# Reading a minibinder interface, one variant at a time

An arginine projects from a loop of 5-carboxymethyl-2-hydroxymuconate Delta-isomerase from Streptomycetaceae, a positive charge set between a glycine and a proline. Together with a helix and neighboring loops, it forms the site addressed here by an 86-residue minibinder. All structures and outcomes below are computed, and none has been measured.

Target sequence: MPHITIDYSGELEAAFDRRAFVRELHPMVLARTGSAGVCKTFCRPAAETYAGEGEAGPVAFVHVEVGLLPGRPEPLKARLAEQVLALLDKHLPAAASPGGEVIRSAEIRDLAASYRLRNARRAVPVPHGSGG

Starting binder: HRLSRDERAAIATLRRLARRRYGPDGDELVSSLKRFLIENGIMEAAAEVVAESSDEEIEQILDNFAYDARFEGLKGFPAGIRPRPR

Here is the predicted structure of the unmutated complex.
Amino acid sequence: MPHITIDYSGELEAAFDRRAFVRELHPMVLARTGSAGVCKTFCRPAAETYAGEGEAGPVAFVHVEVGLLPGRPEPLKARLAEQVLALLDKHLPAAASPGGEVIRSAEIRDLAASYRLRNARRAVPVPHGSGG
Amino acid sequence: HRLSRDERAAIATLRRLARRRYGPDGDELVSSLKRFLIENGIMEAAAEVVAESSDEEIEQILDNFAYDARFEGLKGFPAGIRPRPR
């Protein structure tokens, strides 16, 4: 069930290893939330990004949204958002751009009551045999 | 599936708290959770979370799993287990 989107400035394409980030993100989300589903993540590069007045030099940003079934307490969601930021820091070193500035944000939101999921045949990933 | 010492300790904690919260059904709940964690390769991450968490936080994780497993239609999840209220 976790429905995840990662919006990132297109200029980060080479510096942000999204596969490595997602490989750590999915187990962390499942373990901390008690979710029984498969994480689904969209990585969406932005062709153009603007932050502030646009005159402070190049500013890139990454925003992660984690959608969960409702019912989790706000402190759990706040801690999860902090863990997402910590994981982003691990995968977005400060030297990735001139000035080293990459804005990071994370939000946990409850999926609406209208949320529906199909294709449950593949809901349980096959375990990796070699430490993958 | 061989579990490390830390992973076995986490499962033991989960079973103790699941029995406390769900009575005899707690054993089946944790068997389902353990299977899910192993099949998805997240047992190590779960063990770390259990080790860092209070009993109340672990009970919340168990409730969340019971609710979500029914929503997801998790294979082999015991039909008689009802999620506890928050």

In the starting model, binder helix 4 reaches that arginine, target Arg72, and follows the target loop from Gly34 to Gly37. Binder helix 2 meets the same loop, while helix 3 lies along the target helix bearing Pro27 and Arg32. Each variant is made from, and compared with, the baseline, meaning the best design so far. Replacements are always in the binder.

## Variant 1

What happens when Gln60→Leu/Asp68→Val makes helix 4 more hydrophobic?

Prediction: The variant ranks far worse and is set aside. In the baseline, Gln60 rests against target Pro73, while Asp68 touches target Met1, Ser35 and Leu69 and forms a salt bridge with Arg72. The variant cannot be placed reliably on the target. Valine has no charge to offer the arginine, a plausible cause, although the two replacements are not tested separately.

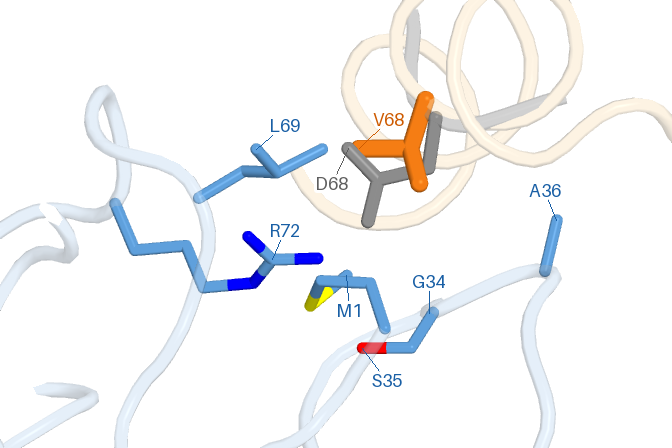
Asp68→Val, laid onto the earlier pose near target Met1, Leu69 and Arg72, with the old side chain gray, the new one orange and target residues blue. Each close-up shows one of several predicted models, with close polar atoms joined by dashes; some don't hold up in repeat predictions, and the text doesn't count them.

## Variant 2

How does Phe65→Leu, a smaller hydrophobic residue in helix 4, compare?

Prediction: It is expected to reduce affinity sharply, so Phe65 stays. The phenylalanine lies against target Ala36, and its backbone hydrogen-bonds to that of target Gly34. Leucine only grazes these residues, and the binder shifts, rearranging its contacts elsewhere. The ring probably helps seat the backbone, an example of how a main-chain bond can depend on side-chain shape.

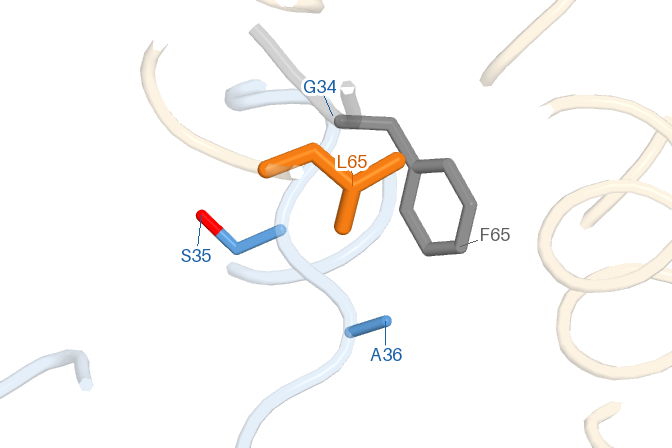
Phe65→Leu beside target Gly34, Ser35 and Ala36.

## Variant 3

What follows from Phe36→Ile/Leu74→Lys, in helix 2 and a loop?

Prediction: This pair ranks far below the baseline and is dropped. Binder Phe36 normally covers target Ser35 and Ala36, whereas Leu74 hardly reaches that alanine. No dependable arrangement emerges for the variant. A flat ring may cover these small residues better than branched isoleucine, but the new lysine could also contribute.

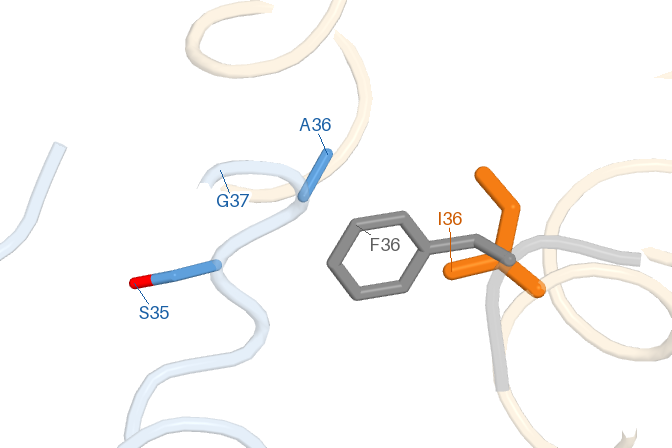
Phe36→Ile next to target Ser35, Ala36 and Gly37.

## Variant 4

How does the binder respond when Glu39→Ile/Asp68→Lys replaces acids in helices 2 and 4?

Prediction: A large loss of affinity is expected, and both acids are kept. Glu39 only brushes target Val126 and Pro127, but Asp68 pairs with target Arg72. The variant's position is uncertain. Repulsion between lysine and that arginine is a reasonable suspicion, though the isoleucine's share is unknown.

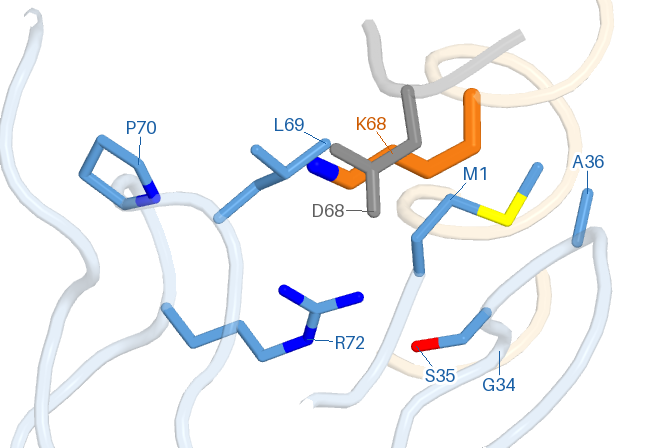
Asp68→Lys among target Met1, Ser35, Leu69 and Arg72.

## Variant 5

Where does Ala46→Gly/Phe65→Val/Ala69→Gln, spanning helices 3 and 4, rank?

Prediction: It ranks far worse, leaving the baseline unchanged. Binder Ala46 and Ala69 make only marginal contact with target Ala31 and Ala36, respectively, while Phe65 holds the backbone bond to target Gly34. Modelling gives no trustworthy complex. Loss of the ring fits variant 2, and glycine and valine may also weaken the helices, since both form them poorly.

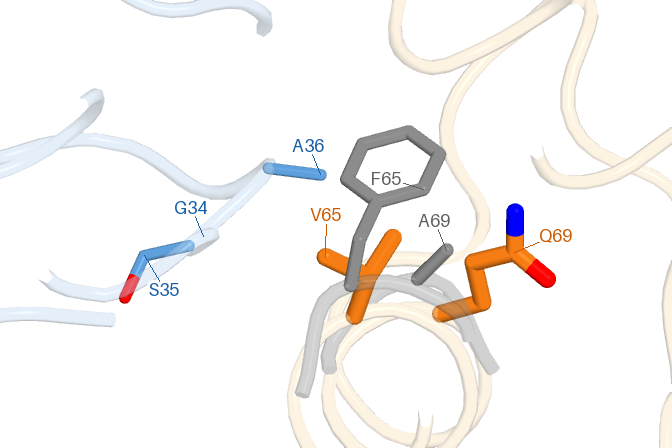
Phe65→Val/Ala69→Gln by target Gly34, Ser35 and Ala36.

## Variant 6

What does Ile42→Val/Ala45→Gly/Gln60→Met do to helices 3 and 4?

Prediction: The combination is expected to reduce affinity greatly and is not kept. Val42 retains target Pro27 but trades Leu30 for Ala31, Gly45 loses target Pro27, and Met60 still meets target Pro73. Farther away, binder Asn64 and Phe65 lose their hydrogen bonds to the target backbone at Thr33 and Gly34. Small packing changes may therefore carry across the interface, although no single replacement can be blamed.

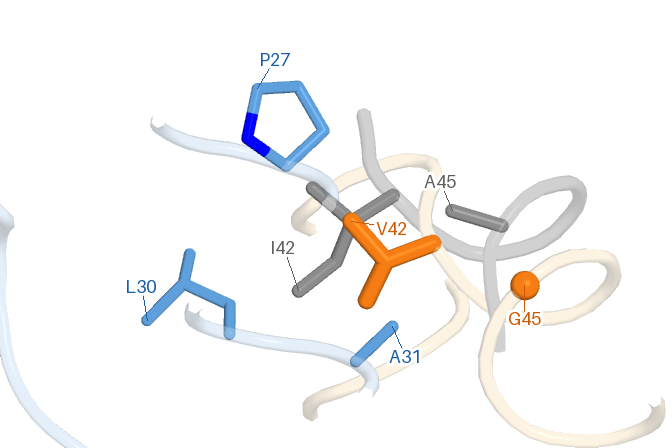
Ile42→Val/Ala45→Gly facing target Pro27, Leu30 and Ala31.

## Variant 7

How does Glu39→Ala/Gln60→Ile, which makes two polar positions nonpolar, fare?

Prediction: It ranks worse, and the baseline stands. Ala39 gains contact with target Pro125, and Ile60 stays against target Pro73. Meanwhile, binder Ala45 parts from target Pro27 and binder Asn64 from target Gly34. Those losses may outweigh the gains, which also include binder Phe36 reaching target Leu30.

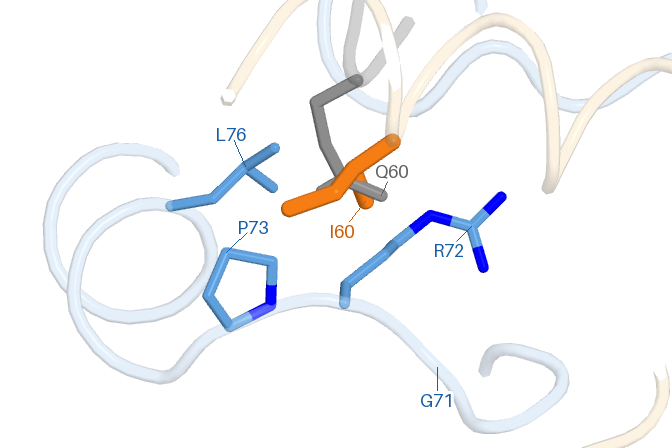
Gln60→Ile near target Gly71, Arg72, Pro73 and Leu76.

## Variant 8

What comes of exchanging one ring for another in helix 4, with Phe71→His?

Prediction: The replacement is expected to enhance affinity, and this variant becomes the baseline. Phenylalanine touches target Leu69 and Tyr115, whereas the smaller, more polar histidine keeps only Leu69. Binder Glu72 also gains target Leu69 while giving up its packing against Met1 and Gly37. These contacts do not readily explain the improvement.

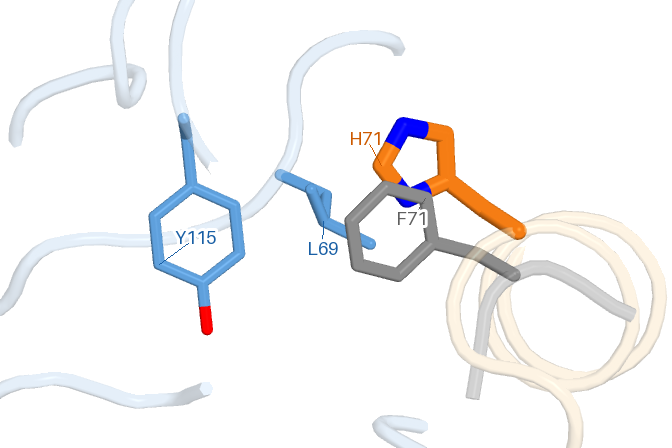
Phe71→His with target Leu69 and Tyr115.

## Variant 9

What is the effect of Phe36→His/Ala45→Phe/Gly76→Glu, in helix 2, helix 3 and a loop?

Prediction: The set ranks far worse and is discarded. His36 hydrogen-bonds to the backbone of target Ser35, Phe45 extends from target Pro27 to Met28 and Ala31, and Glu76 forms a new salt bridge with target Arg122. In helix 4, however, Asp68 loses target Met1 and His71 loses target Leu69. The added interactions may come at the cost of that helix's fit.

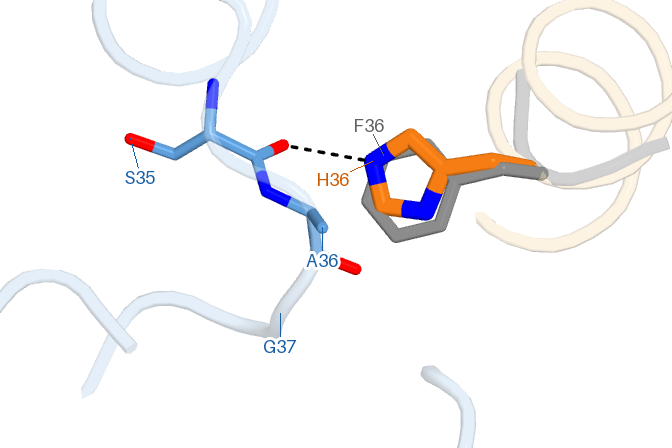
Phe36→His alongside target Ser35, Ala36 and Gly37.

## Variant 10

Does enlarging a loop residue with Leu74→Phe change the ranking?

Prediction: Yes, it ranks far worse, so leucine remains. Either side chain only skims target Ala36. Elsewhere, binder His71 loses target Leu69, while binder Asp68 and Glu72 gain target Ala36 and Met1, respectively. The bulkier ring may disturb nearby helix 4, but the contacts hardly account for so large an effect.

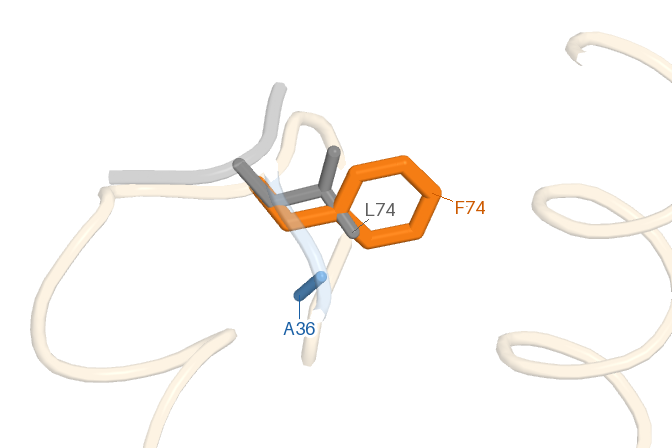
Leu74→Phe near target Ala36.

## Variant 11

What results when Glu52→Tyr/Phe65→Arg/Leu74→Ala alters helix 3, helix 4 and the following loop?

Prediction: Affinity is expected to fall steeply, and none of these is adopted. The baseline has a salt bridge from Glu52 to target Arg32, Phe65 against target Gly34 and Ala36, and Leu74 at the fringe. The variant finds no convincing placement. Tyrosine cannot preserve the charge pair, and arginine may suit the small, uncharged loop residues poorly.

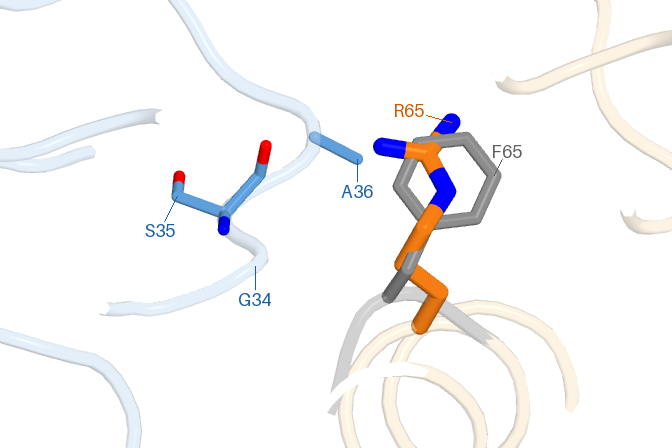
Phe65→Arg, superimposed on the earlier pose beside target Gly34, Ser35 and Ala36.

## Variant 12

What if Asn64→Asp puts another negative charge on helix 4?

Prediction: The ranking is essentially unchanged, and Asn64 is retained. Asparagine touches target Arg72 and hydrogen-bonds to the backbone of target Thr33. Aspartate gives up that bond but forms a salt bridge with the arginine. One polar interaction seems to compensate for the other.

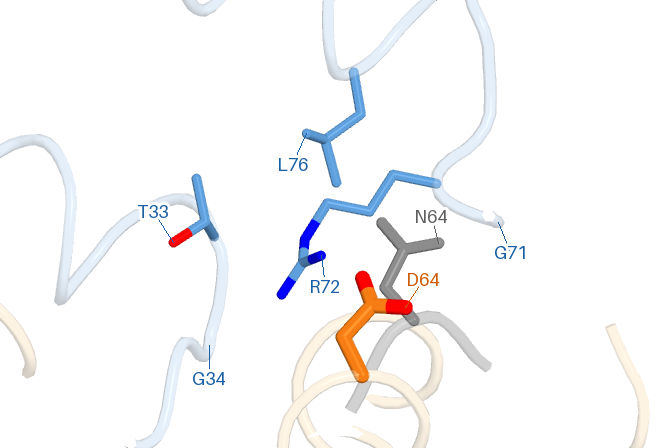
Asn64→Asp among target Thr33, Gly34, Gly71 and Arg72.

## Variant 13

How does Ser53→Leu/His71→Phe, a loop replacement paired with a return to the starting ring, compare?

Prediction: It ranks better, and both replacements enter the baseline. Phe71 reaches target Tyr115 and Leu117 as well as Leu69, while position 53 has no lasting target contact before or after. The binder shifts, bringing its Tyr67 onto target Leu69 and moving the hydrogen bond of its Asn64 from target Thr33 to Gly71. Since histidine ranks above phenylalanine in variant 8, the ring alone cannot take the credit. Leu53 may act indirectly, by changing how the helices sit.

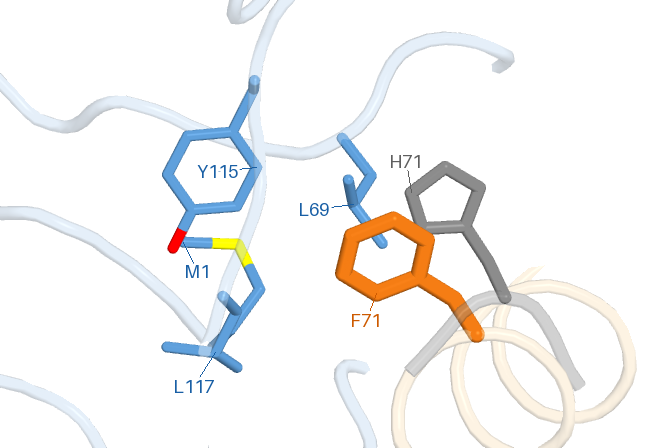
His71→Phe with target Met1, Leu69, Tyr115 and Leu117.

## Variant 14

What do the shorter, branched side chains of Gln60→Thr/Phe71→Val bring to helix 4?

Prediction: They are expected to reduce affinity substantially and are left behind. Thr60 no longer holds target Pro73, and Val71 lets go of target Leu69, Tyr115 and Leu117. Binder Asn64 and Glu72 also lose their hydrogen bonds to the target backbone. Both new side chains may simply lack the necessary reach.

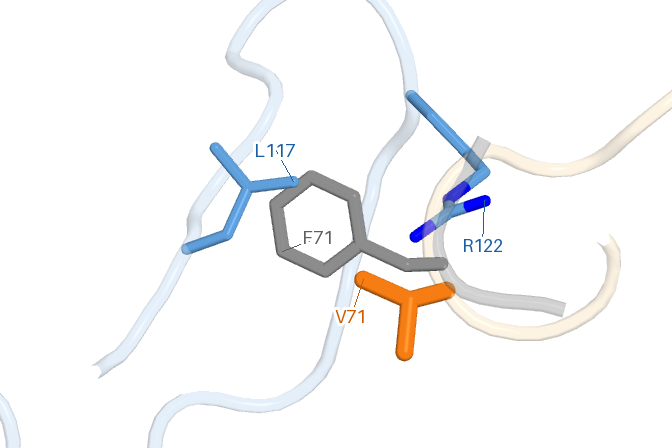
Phe71→Val, with the old binder laid onto the new pose and target Leu117 and Arg122 drawn.

## Variant 15

What difference does Leu33→Arg make in helix 2?

Prediction: Expected affinity stays about the same, so the baseline keeps leucine. Leu33 has no steady partner on the target, whereas arginine hydrogen-bonds to the backbone of target Leu30 and Ser35 and lies against Gly34. The cost of immobilizing a long, charged side chain and stripping away its water may offset those bonds.

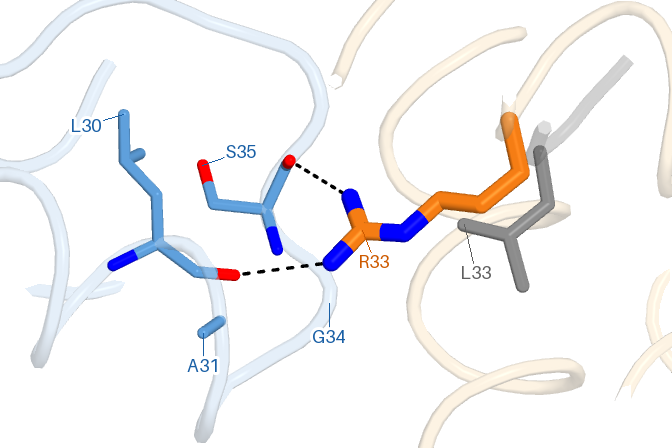
Leu33→Arg by target Leu30, Ala31, Gly34 and Ser35.

## Variant 16

How does redistributing charge along helix 4 with Phe65→Asp/Glu72→Arg turn out?

Prediction: The variant ranks far worse and goes no further. In the baseline, Phe65 lies over target Gly34 and Ala36, while binder Glu72 hydrogen-bonds to the backbone of target Met1 and touches Ala36 and Gly37. The new complex is too uncertain to interpret. Aspartate probably makes a poor substitute for the ring, and arginine may be unwelcome near the target's positively charged amino terminus.

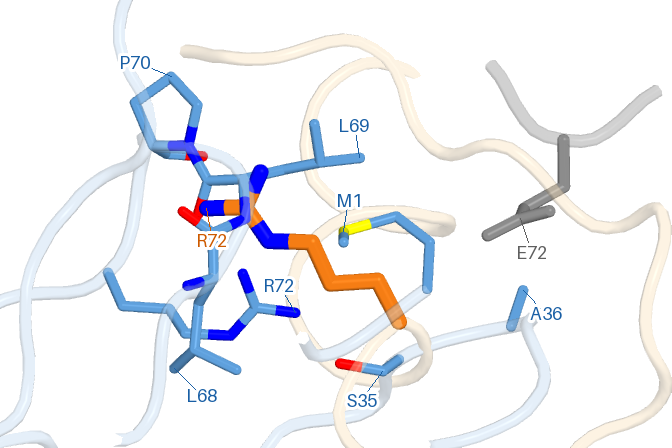
Glu72→Arg, overlaid on the earlier pose near target Met1, Ala36, Leu69 and Arg72.

## Variant 17

What happens when Gln60→Ala/Asn64→Glu shortens one side chain of helix 4 and lengthens another?

Prediction: Much lower affinity is expected, and the baseline holds. Gln60 ordinarily meets target Pro73, and Asn64 touches target Arg72 while bonding to the backbone of Gly71. No binding geometry is well supported for the variant. Aspartate at position 64 is tolerated in variant 12, so glutamate's extra length or the trimming of Gln60 seems a likelier cause than charge alone.

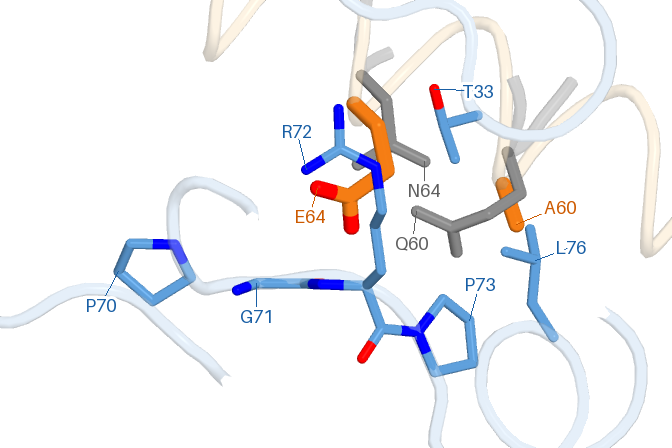
Gln60→Ala/Asn64→Glu near target Thr33, Gly71, Arg72 and Pro73.

## Variant 18

How does Val49→Trp, a large aromatic residue in helix 3, affect the design?

Prediction: It ranks far worse, and valine is kept. Val49 fits against target Ala31 and Arg32. Tryptophan loses the alanine but adds a hydrogen bond to the arginine's backbone. Binder Phe36, Ala45 and Asn64 lose their links to target Gly37, Pro27 and Gly71, respectively, suggesting that the bulky ring unsettles the wider interface.

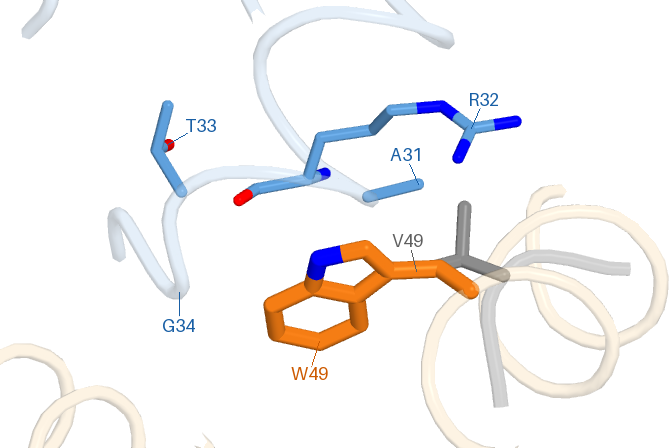
Val49→Trp against target Ala31, Arg32, Thr33 and Gly34.

## Variant 19

What does Leu33→Arg/Ile42→Ala/Tyr67→Arg do across helices 2, 3 and 4?

Prediction: The combination is expected to enhance affinity and is carried forward. Arg33 again bonds to the backbone of target Leu30 and Ser35, and Ala42 preserves isoleucine's contacts with target Pro27 and Leu30. Arg67 gives up target Leu69 and sits close to target Arg72, normally an unfavorable pairing. Elsewhere, binder Asn40 gains target Leu30, and the hydrogen bond of binder Asn64 returns to target Thr33. Leu33→Arg alone is neutral, so the gain appears to need at least one of its companions, though the contacts do not reveal which.

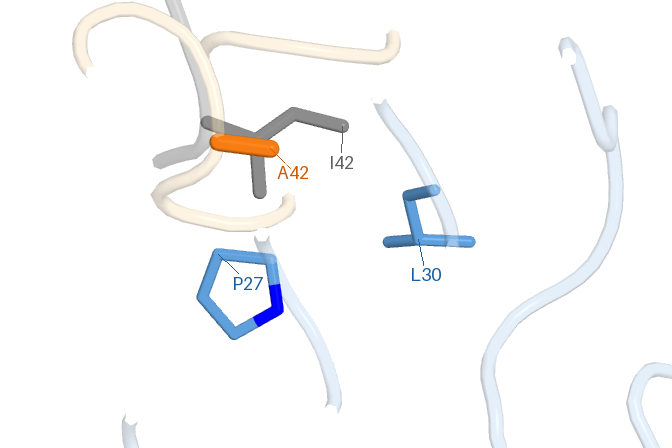
Ile42→Ala facing target Pro27 and Leu30.

## The best design

Variant 19 is the overall best, ranking far better than the start and having a confidently predicted interface. Its net replacements are Leu33→Arg/Ile42→Ala/Ser53→Leu/Tyr67→Arg.

Final binder: HRLSRDERAAIATLRRLARRRYGPDGDELVSSRKRFLIENGAMEAAAEVVAELSDEEIEQILDNFARDARFEGLKGFPAGIRPRPR

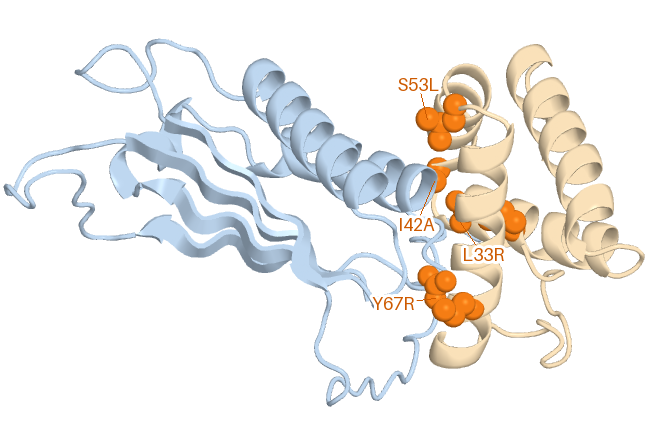
The whole final complex, with the target pale blue, the binder pale orange and side chains that differ from the start shown as orange spheres.

## What this target wants from a binder

The predictions favor an interface carried by binder helix 4. The clearest preference is for Phe65, seated on target Gly34 and Ala36, where even leucine ranks far worse. The better designs also keep acidic Asp68 for target Arg72, Glu72 for the backbone of target Met1, and Gln60 against target Pro73, although these are only tested in combinations. Position 64 accepts a short polar side chain, either asparagine or aspartate. Position 71 appears to suit a ring, histidine or phenylalanine depending on context.

Along the target helix, the models favor compact binder side chains, namely Ala42, Ala45 and Val49, with Glu52 pairing with target Arg32 and Arg79. From binder helix 2, aromatic Phe36 covers the target loop, and Arg33 adds bonds to the target backbone that bring no predicted gain on their own.

The predictions argue against tryptophan at binder position 49 and phenylalanine at 74. They also disfavor the combinations that remove the acids at 52, 68 or 72, replace Phe36, or put glycine into helix 3. On this target, a new contact seems worthwhile only when the fit around it survives.